Designing a minibinder against rubredoxin

The target was rubredoxin from Bacillota, possibly one domain of the protein.

Target sequence: MKLWKCSICGYVHEGETAPAVCPKCNAPQDKFVLMDESAAEKIYRSDKTNDLQMKLITLAMEMNAVAEAGIKDNLDPMCVHVFEYAKKAAWEVKQMAKAEIAGHVGKGKF

Starting binder sequence: AGTPSQQLILRLLELLDALQESQDPEQIERIYREGMAQIERGAEAGLLHRREVRRLAQAFRDAYQVVRGSRA

Predicted complex (target, then binder):
Amino acid sequence: MKLWKCSICGYVHEGETAPAVCPKCNAPQDKFVLMDESAAEKIYRSDKTNDLQMKLITLAMEMNAVAEAGIKDNLDPMCVHVFEYAKKAAWEVKQMAKAEIAGHVGKGKF
Amino acid sequence: AGTPSQQLILRLLELLDALQESQDPEQIERIYREGMAQIERGAEAGLLHRREVRRLAQAFRDAYQVVRGSRA
Repeated sequence: MKLWKCSICGYVHEGETAPAVCPKCNAPQDKFVLMDESAAEKIYRSDKTNDLQMKLITLAMEMNAVAEAGIKDNLDPMCVHVFEYAKKAAWEVKQMAKAEIAGHVGKGKF
Repeated sequence: AGTPSQQLILRLLELLDALQESQDPEQIERIYREGMAQIERGAEAGLLHRREVRRLAQAFRDAYQVVRGSRA
């Protein structure tokens, strides 16, 4: 499978041939550049890690929700302390995963 | 900076944060629908590859379930 990138607007097409017309910017077929096999391979090799990072973000959101509920429940100070720590850790995990995803996006690895 | 595809993905990640920060059920619904609509329009415009659509859409669905459950 090959990736073709429109040199005008950056639209990426997956297929054996470039599209006749760019569906985003209407550029003709000859404006498409076949992406280097190395670039395509980086994307495919990163696929599992990207899926795991995205899932880690939503798991961190769930941990935050549990922690917020525990803080609101307010049973005793030690329980609240655990939930406050969990909320902080969840935020840190989410931000770290977002940073990695953003980096992969910027490097063409997402 | 970045390509239009990269900019869209980064905007969708920010929209996911906005979903988490929403307190109002109506706002939660609006942000969720906006995120899914942007993914769909991005796919139709060729800005998002099939795997990116799958990955982003699943993240929005998962986040929506979390936020709806915690606000119920």

All structures and binding effects described here were computed, and none has been tested by experiment.

The first mutant changed binder glutamate 14 to valine, aspartate 17 to glutamate and alanine 45 to proline, and predicted binding was weaker than for the starting design, the initial baseline. In the binder's first helix, Glu14 and Asp17 had both formed salt bridges to target Lys98. Valine could not, and the longer Glu17 kept Lys98 but lost target Lys94, which binder Glu21 picked up. Pro45, in the second helix, only grazed the target. Poorer charge pairing may explain the result, though no substitution was isolated.

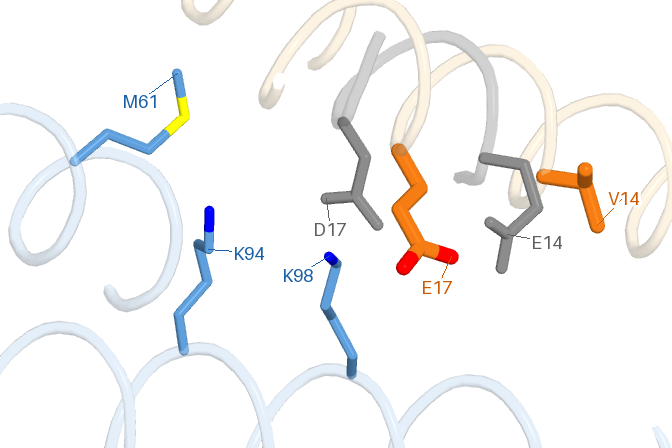
Aspartate 17 to glutamate and glutamate 14 to valine near target Lys94 and Lys98, with old side chains gray, new ones orange and target residues blue. Throughout, dashed lines are the polar contacts of just the one model drawn; the text follows the consensus of the predictions, so the two can differ.

Changing glutamine 6 to glutamate, isoleucine 9 to leucine and leucine 56 to histidine was predicted to diminish binding greatly. In the first helix, Gln6 had hydrogen-bonded to the backbone of target Val105, and Ile9 had rested against target Val105 and Phe110. Leu56, in the third helix, had only brushed the target. The mutant could not be placed reliably, leaving the cause unclear.

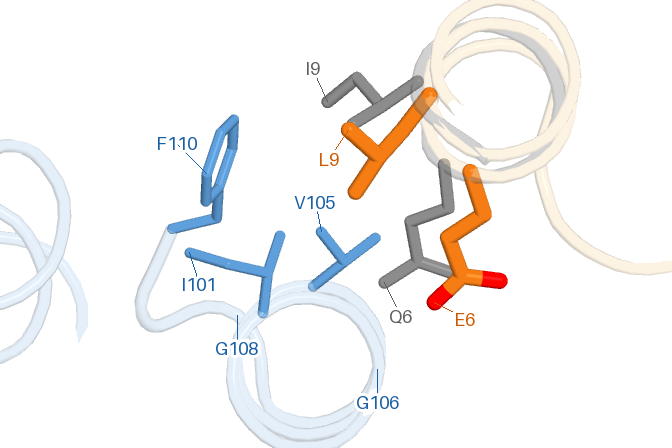
Isoleucine 9 to leucine and glutamine 6 to glutamate, overlaid on the earlier pose near target Val105 and Phe110.

A mutant with arginine 54 to histidine, arginine 55 to methionine and valine 66 to phenylalanine, all in the third helix, ranked far worse. Both arginines had formed salt bridges with target Asp47 and Asp51, while Val66 had lain against target Met61 and Glu62. No dependable pose emerged. Removing positive charge opposite an acidic patch is a plausible cause, but the bulky phenylalanine could also have contributed.

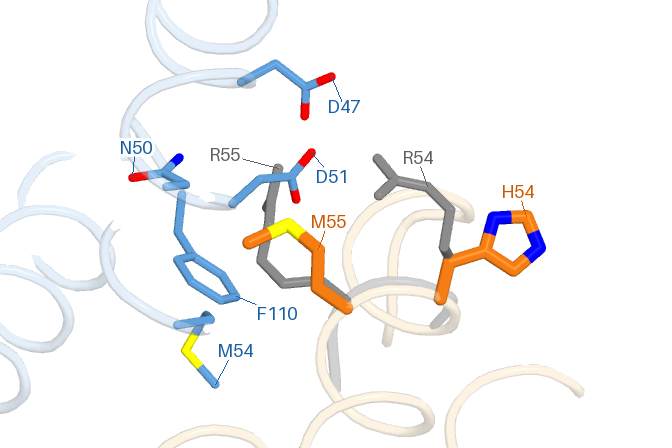
Arginine 55 to methionine and arginine 54 to histidine, overlaid on the earlier pose near target Asp47, Asp51 and Met54.

Predicted binding was weaker with glutamine 6 to asparagine, aspartate 17 to asparagine and arginine 71 to phenylalanine. Asn6 preserved the contacts with target Val105, and position 71, at the end of the third helix, had little contact before or after. Asn17 traded salt bridges to target Lys94 and Lys98 for neutral hydrogen bonds, which suggests, without proving, that charge mattered there.

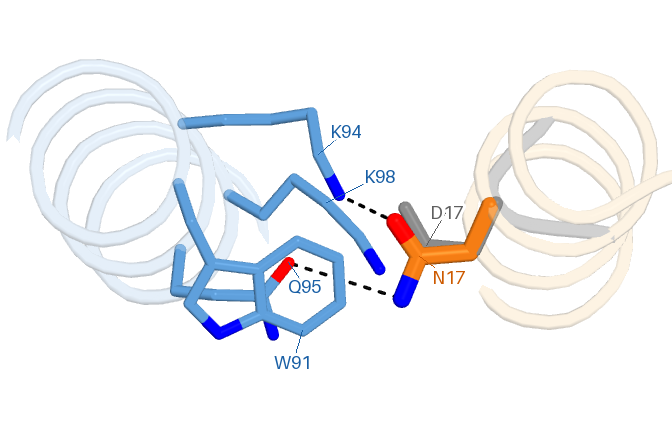
Aspartate 17 to asparagine near target Lys94 and Lys98, with the old binder overlaid on the new pose.

Histidine 49 to glutamate, in the loop before the third helix, was predicted to be harmless but no help. The histidine had hydrogen-bonded to target Glu14, whereas the glutamate lay against target Val12. One contact apparently made up for the other, and the baseline was kept.

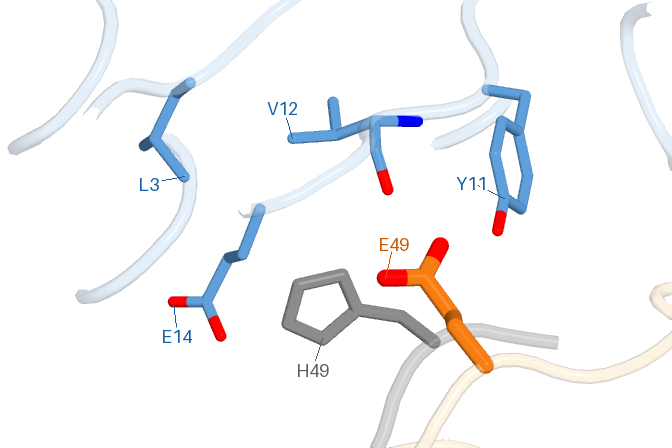
Histidine 49 to glutamate near target Tyr11, Val12 and Glu14.

Glutamine 6 to valine ranked about level with the baseline and was not adopted. Valine still leaned on target Val105 but could not supply the side-chain hydrogen bond to its backbone. That bond seemed dispensable, although new contacts elsewhere, including a salt bridge from binder Arg51 to target Glu14, may have compensated.

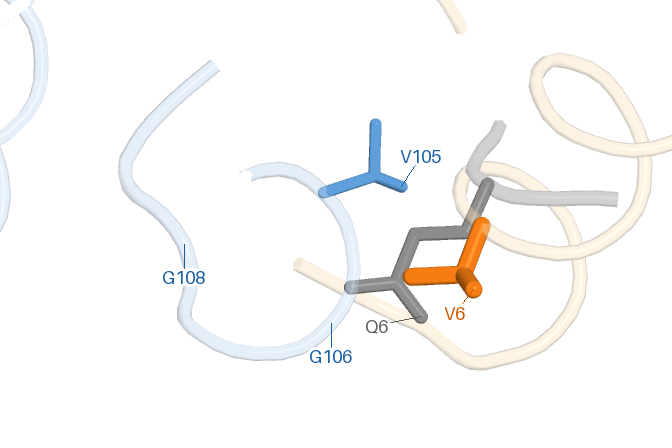
Glutamine 6 to valine near target Val105 and Gly106.

Combining glutamine 6 to histidine, arginine 51 to glutamate and arginine 54 to lysine was predicted to be very harmful. Arg51, early in the third helix, had touched target Ile43, close to where Arg54 paired with target Asp47 and Asp51. A glutamate might be repelled there, and lysine offers fewer hydrogen-bonding options than arginine. Without a trustworthy pose, neither effect could be separated from the change beside target Val105.

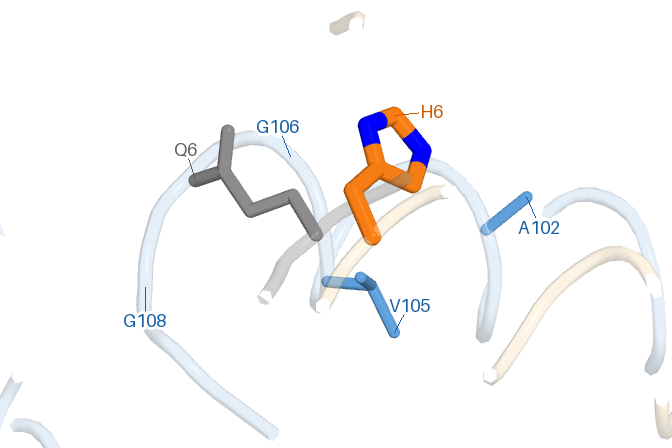
Glutamine 6 to histidine near target Ala102, Val105 and Gly106.

With glutamine 20 to methionine, the binder was predicted to bind more weakly. Methionine kept this first-helix position against target Met61 and Lys94 and added target Ile57, but gave up the hydrogen bond to Lys94. The salt bridge from binder Glu14 to target Lys98 also disappeared, while binder Glu21 gained one to Lys94. The extra hydrophobic contact seemingly did not repay the polar rearrangement.

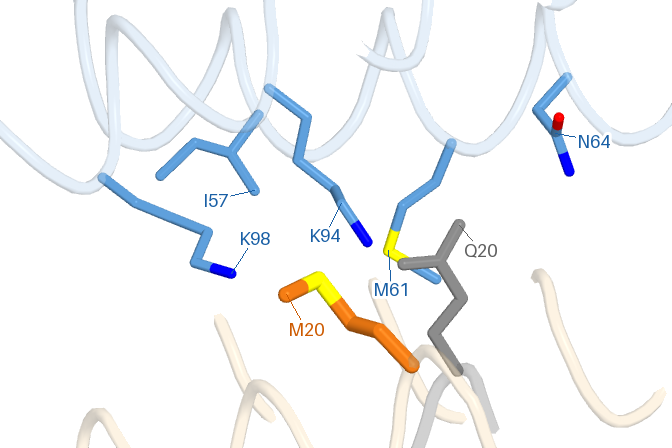
Glutamine 20 to methionine near target Ile57, Met61 and Lys94.

Alanine 59 to glutamate left predicted binding essentially unchanged. The small third-helix alanine had scarcely reached the target, while glutamate lay against target Met54 and hydrogen-bonded to target Thr58. Binder Leu13, however, lost its own contact with Met54, so gains and losses may have canceled. The baseline stayed.

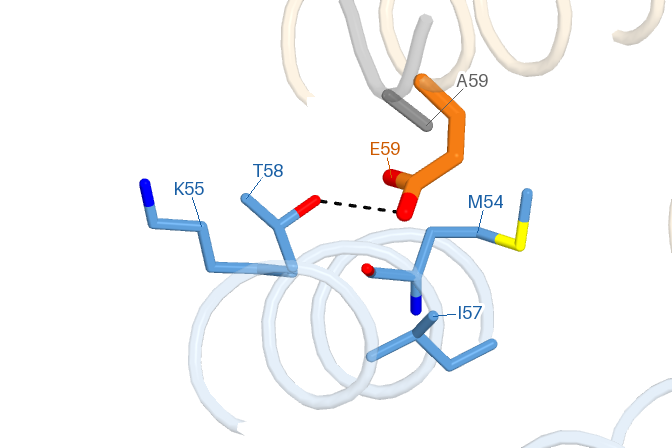
Alanine 59 to glutamate near target Met54 and Thr58.

Arginine 55 to asparagine, on its own, made predicted binding far weaker. The arginine had formed salt bridges with target Asp47 and Asp51, hydrogen-bonded to the Asp47 backbone, and nestled against target Asn50, Met54 and Phe110. Short, neutral asparagine offers neither that reach nor that charge, and the mutant had no reliable pose. This single substitution pointed to Arg55 as an anchor.

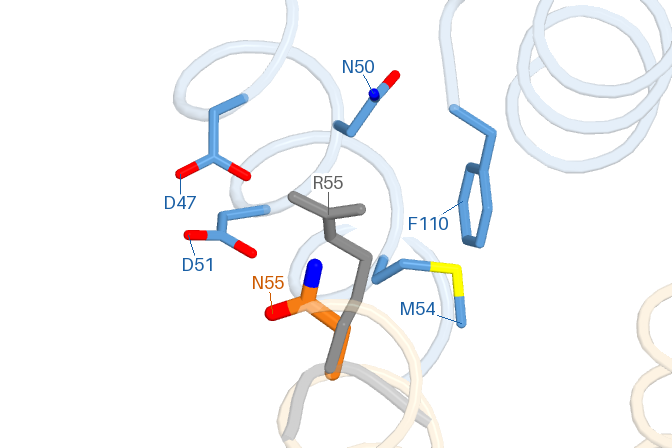
Arginine 55 to asparagine, overlaid on the earlier pose near target Asp47, Asp51, Met54 and Phe110.

The mutant carrying leucine 10 to methionine, leucine 16 to alanine and glutamine 20 to asparagine ranked much worse. Along the first helix, Leu10 had contacted target Ala102 and Val105, Leu16 had skimmed target Met61, and Gln20 had bonded to target Lys94. Shortening two side chains may have loosened the interface or the binder's own fold, but the pose was too uncertain to tell.

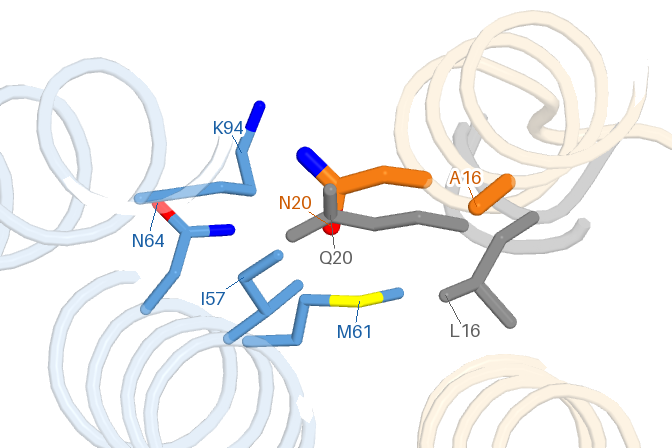
Glutamine 20 to asparagine and leucine 16 to alanine near target Met61 and Lys94.

Leucine 10 to glutamate was predicted to be roughly neutral and was not kept. Glutamate only grazed target Ala102, giving up the leucine's hydrophobic contacts. Binder Gln6 and Gln20 lost their hydrogen bonds, while binder Leu13 and Asp17 gained contacts with target Lys98 and Trp91, respectively. The helix seemed able to resettle without a hydrophobic residue here.

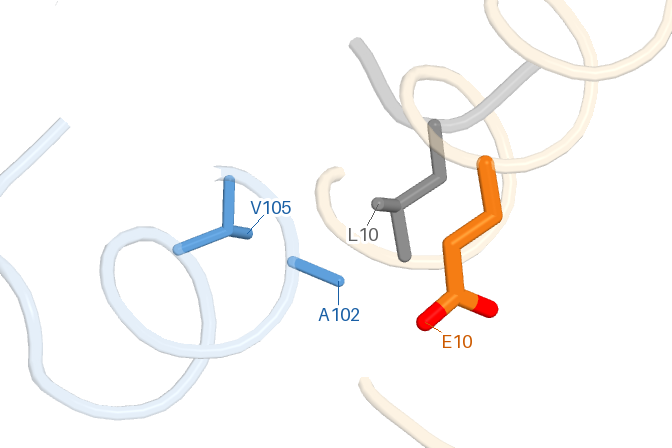
Leucine 10 to glutamate near target Ala102 and Val105.

Glutamate 52 to glutamine was predicted to boost binding. This third-helix residue still lay against target Phe110 but now also hydrogen-bonded to its backbone. An amide can donate a hydrogen bond where a charged carboxylate cannot, and removing negative charge may also suit the end of the target chain. Binder Leu56 gained contact with Phe110, and binder Arg51 formed a salt bridge to target Glu14. This mutant became the baseline.

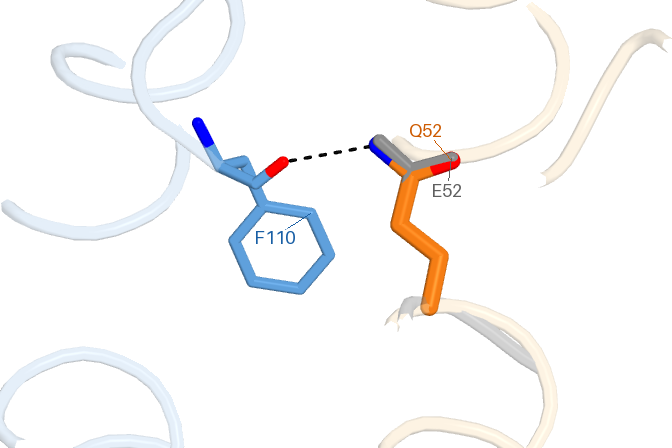
Glutamate 52 to glutamine beside target Phe110, with the old binder overlaid on the new pose.

Histidine 49 to aspartate, aspartate 62 to arginine and valine 66 to isoleucine together ranked about the same as the new baseline, which was retained. Asp49 settled against target Val12, which the histidine had only brushed. In the third helix, binder Arg62 exchanged the aspartate's salt bridge to target Lys55 for one to target Glu62, and Ile66 shifted from target Met61 toward Thr58. Having both charges nearby may explain why the reversal was tolerated.

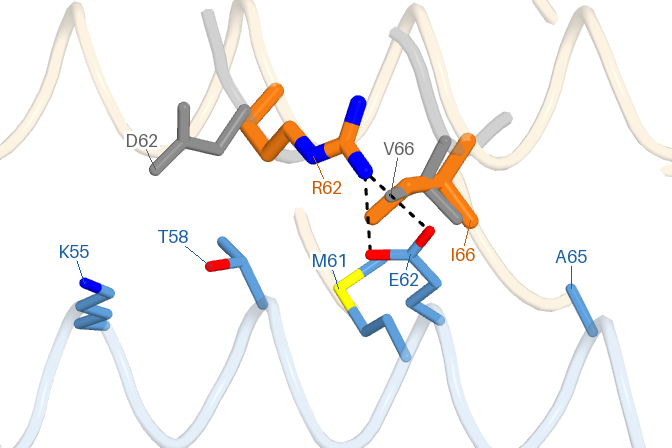
Valine 66 to isoleucine and aspartate 62 to arginine near target Lys55, Thr58 and Glu62.

Predicted binding was far weaker with glutamine 6 to leucine, arginine 51 to tyrosine and alanine 63 to isoleucine. Tyr51 still touched target Tyr44 but lacked the arginine's hydrogen bond to it and its salt bridges to target Glu14 and Asp47. Leu6 lost the hydrogen bond to target Val105, though valine had been tolerated there. Ile63, in the third helix, added contact with target Thr58, while several first-helix contacts vanished. Lost charge and added bulk were both plausible causes.

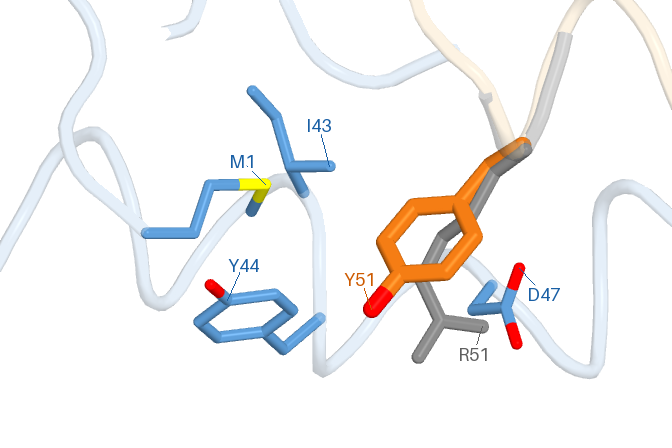
Arginine 51 to tyrosine near target Ile43, Tyr44 and Asp47, with the old binder overlaid on the new pose.

The mutant with histidine 49 to glutamate, aspartate 62 to glutamate and valine 66 to isoleucine was predicted to bind more tightly. Glu49 lay against target Tyr11 and Val12 and hydrogen-bonded to the Val12 backbone. Binder Glu62 kept the salt bridge to target Lys55 and added a hydrogen bond to target Thr58, while Ile66 contacted target Thr58 and Glu62. Binder Gln20 let go of target Lys94, and binder Arg51 lost a salt bridge. Glu49 alone had been neutral on the starting design, and Ile66 had appeared in a neutral mutant, so the gain may have depended on the combination. All three substitutions entered the baseline.

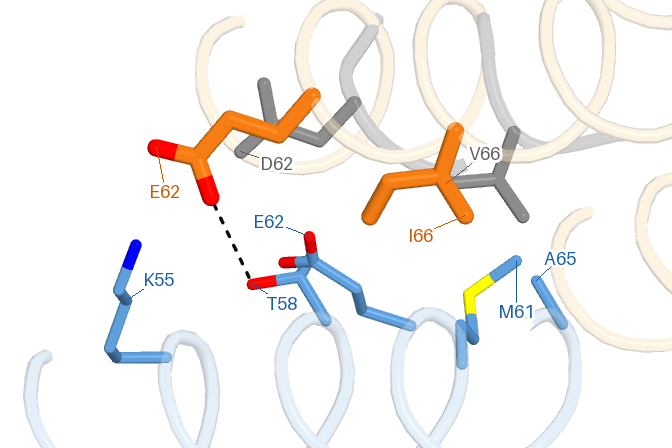
Valine 66 to isoleucine and aspartate 62 to glutamate near target Lys55, Thr58 and Glu62.

Alanine 45 to glutamate made no appreciable difference to predicted binding and was left out. Both side chains only skimmed target Pro23 and Lys24 from the second helix. No salt bridge formed with the lysine, presumably because the position was too peripheral.

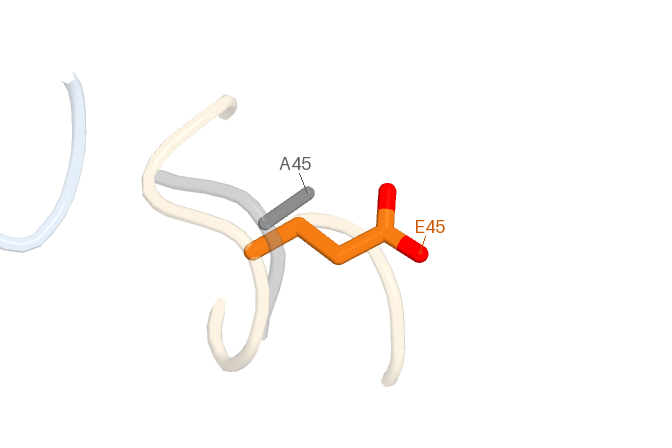
Alanine 45 to glutamate, with no target residue close enough to be drawn.

Glutamine 20 to tyrosine, glycine 46 to alanine and arginine 55 to leucine were together predicted to diminish binding sharply. Tyr20 added contacts with target Trp91 and Lys94, including a hydrogen bond to the Trp91 backbone, and Ala46, in the loop, met target Pro23 and Lys24. Leu55 still lay against target Met54 and Phe110 but lost the salt bridges to target Asp47 and Asp51. Given the asparagine result, that lost charge was the likeliest cause, though it was not isolated here.

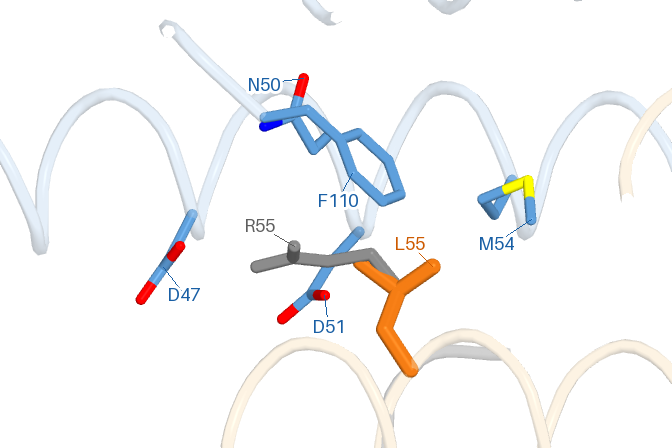
Arginine 55 to leucine near target Asp47, Asp51, Met54 and Phe110.

Glutamate 49 to threonine ranked worse than the baseline. The shorter side chain hardly reached target Val12, losing the backbone hydrogen bond and the contact with target Tyr11, and binder Leu56 slipped off target Phe110. In this background, glutamate's reach to the target strand appeared to be useful.

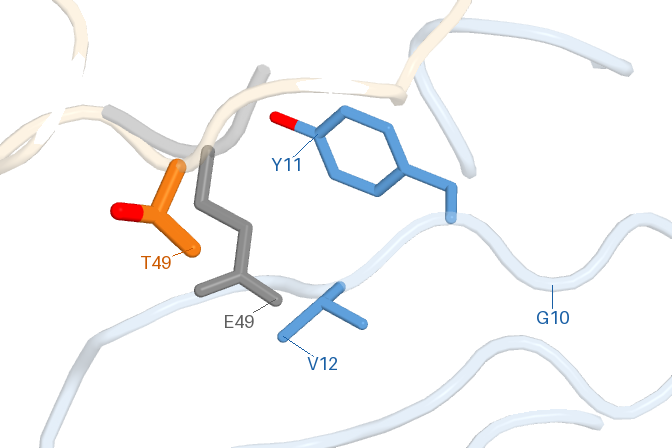
Glutamate 49 to threonine near target Gly10, Tyr11 and Val12.

The best design therefore carried histidine 49 to glutamate, glutamate 52 to glutamine, aspartate 62 to glutamate and valine 66 to isoleucine. It ranked far better than the starting design, and its interface was predicted with confidence.

Final binder sequence: AGTPSQQLILRLLELLDALQESQDPEQIERIYREGMAQIERGAEAGLLERRQVRRLAQAFREAYQIVRGSRA

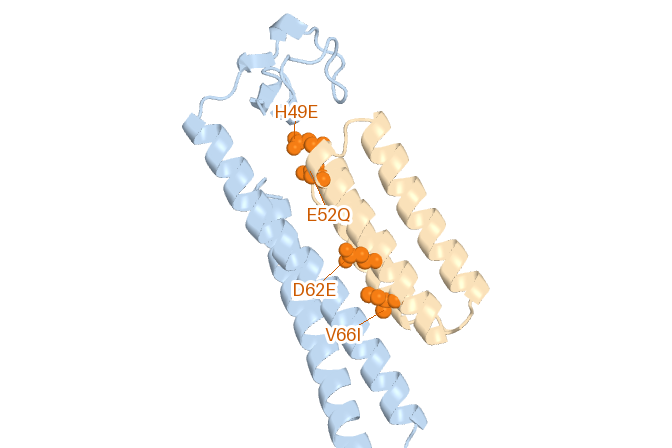
The whole final complex, with the target pale blue, the binder pale orange and the side chains that differ from the start as orange spheres.

The predictions favored, above all, arginine at binder position 55, pairing with target Asp47 and Asp51 while lying against target Met54 and Phe110. They also favored keeping binder Arg51 and Arg54 near the target's acidic residues, and binder Glu14 and Asp17 opposite its Lys94 and Lys98, although that evidence came from combined substitutions. Binder Ile9 and Leu13 supplied hydrophobic contact with target Val105, Phe110, Met54 and Ile101.

Around this core, the predictions favored polar side chains with suitable reach: glutamine at binder position 52 for the target Phe110 backbone, and glutamate at 49 for the target Val12 backbone, accompanied by glutamate at 62 for target Lys55 and Thr58 and isoleucine at 66. Binder positions 6, 10, 45 and 59 each tolerated a substitution without benefit. The predictions argued against removing the charge at 55, replacing glutamine with methionine at 20, shortening 49 to threonine, and generally giving up salt bridges for extra hydrophobic contact.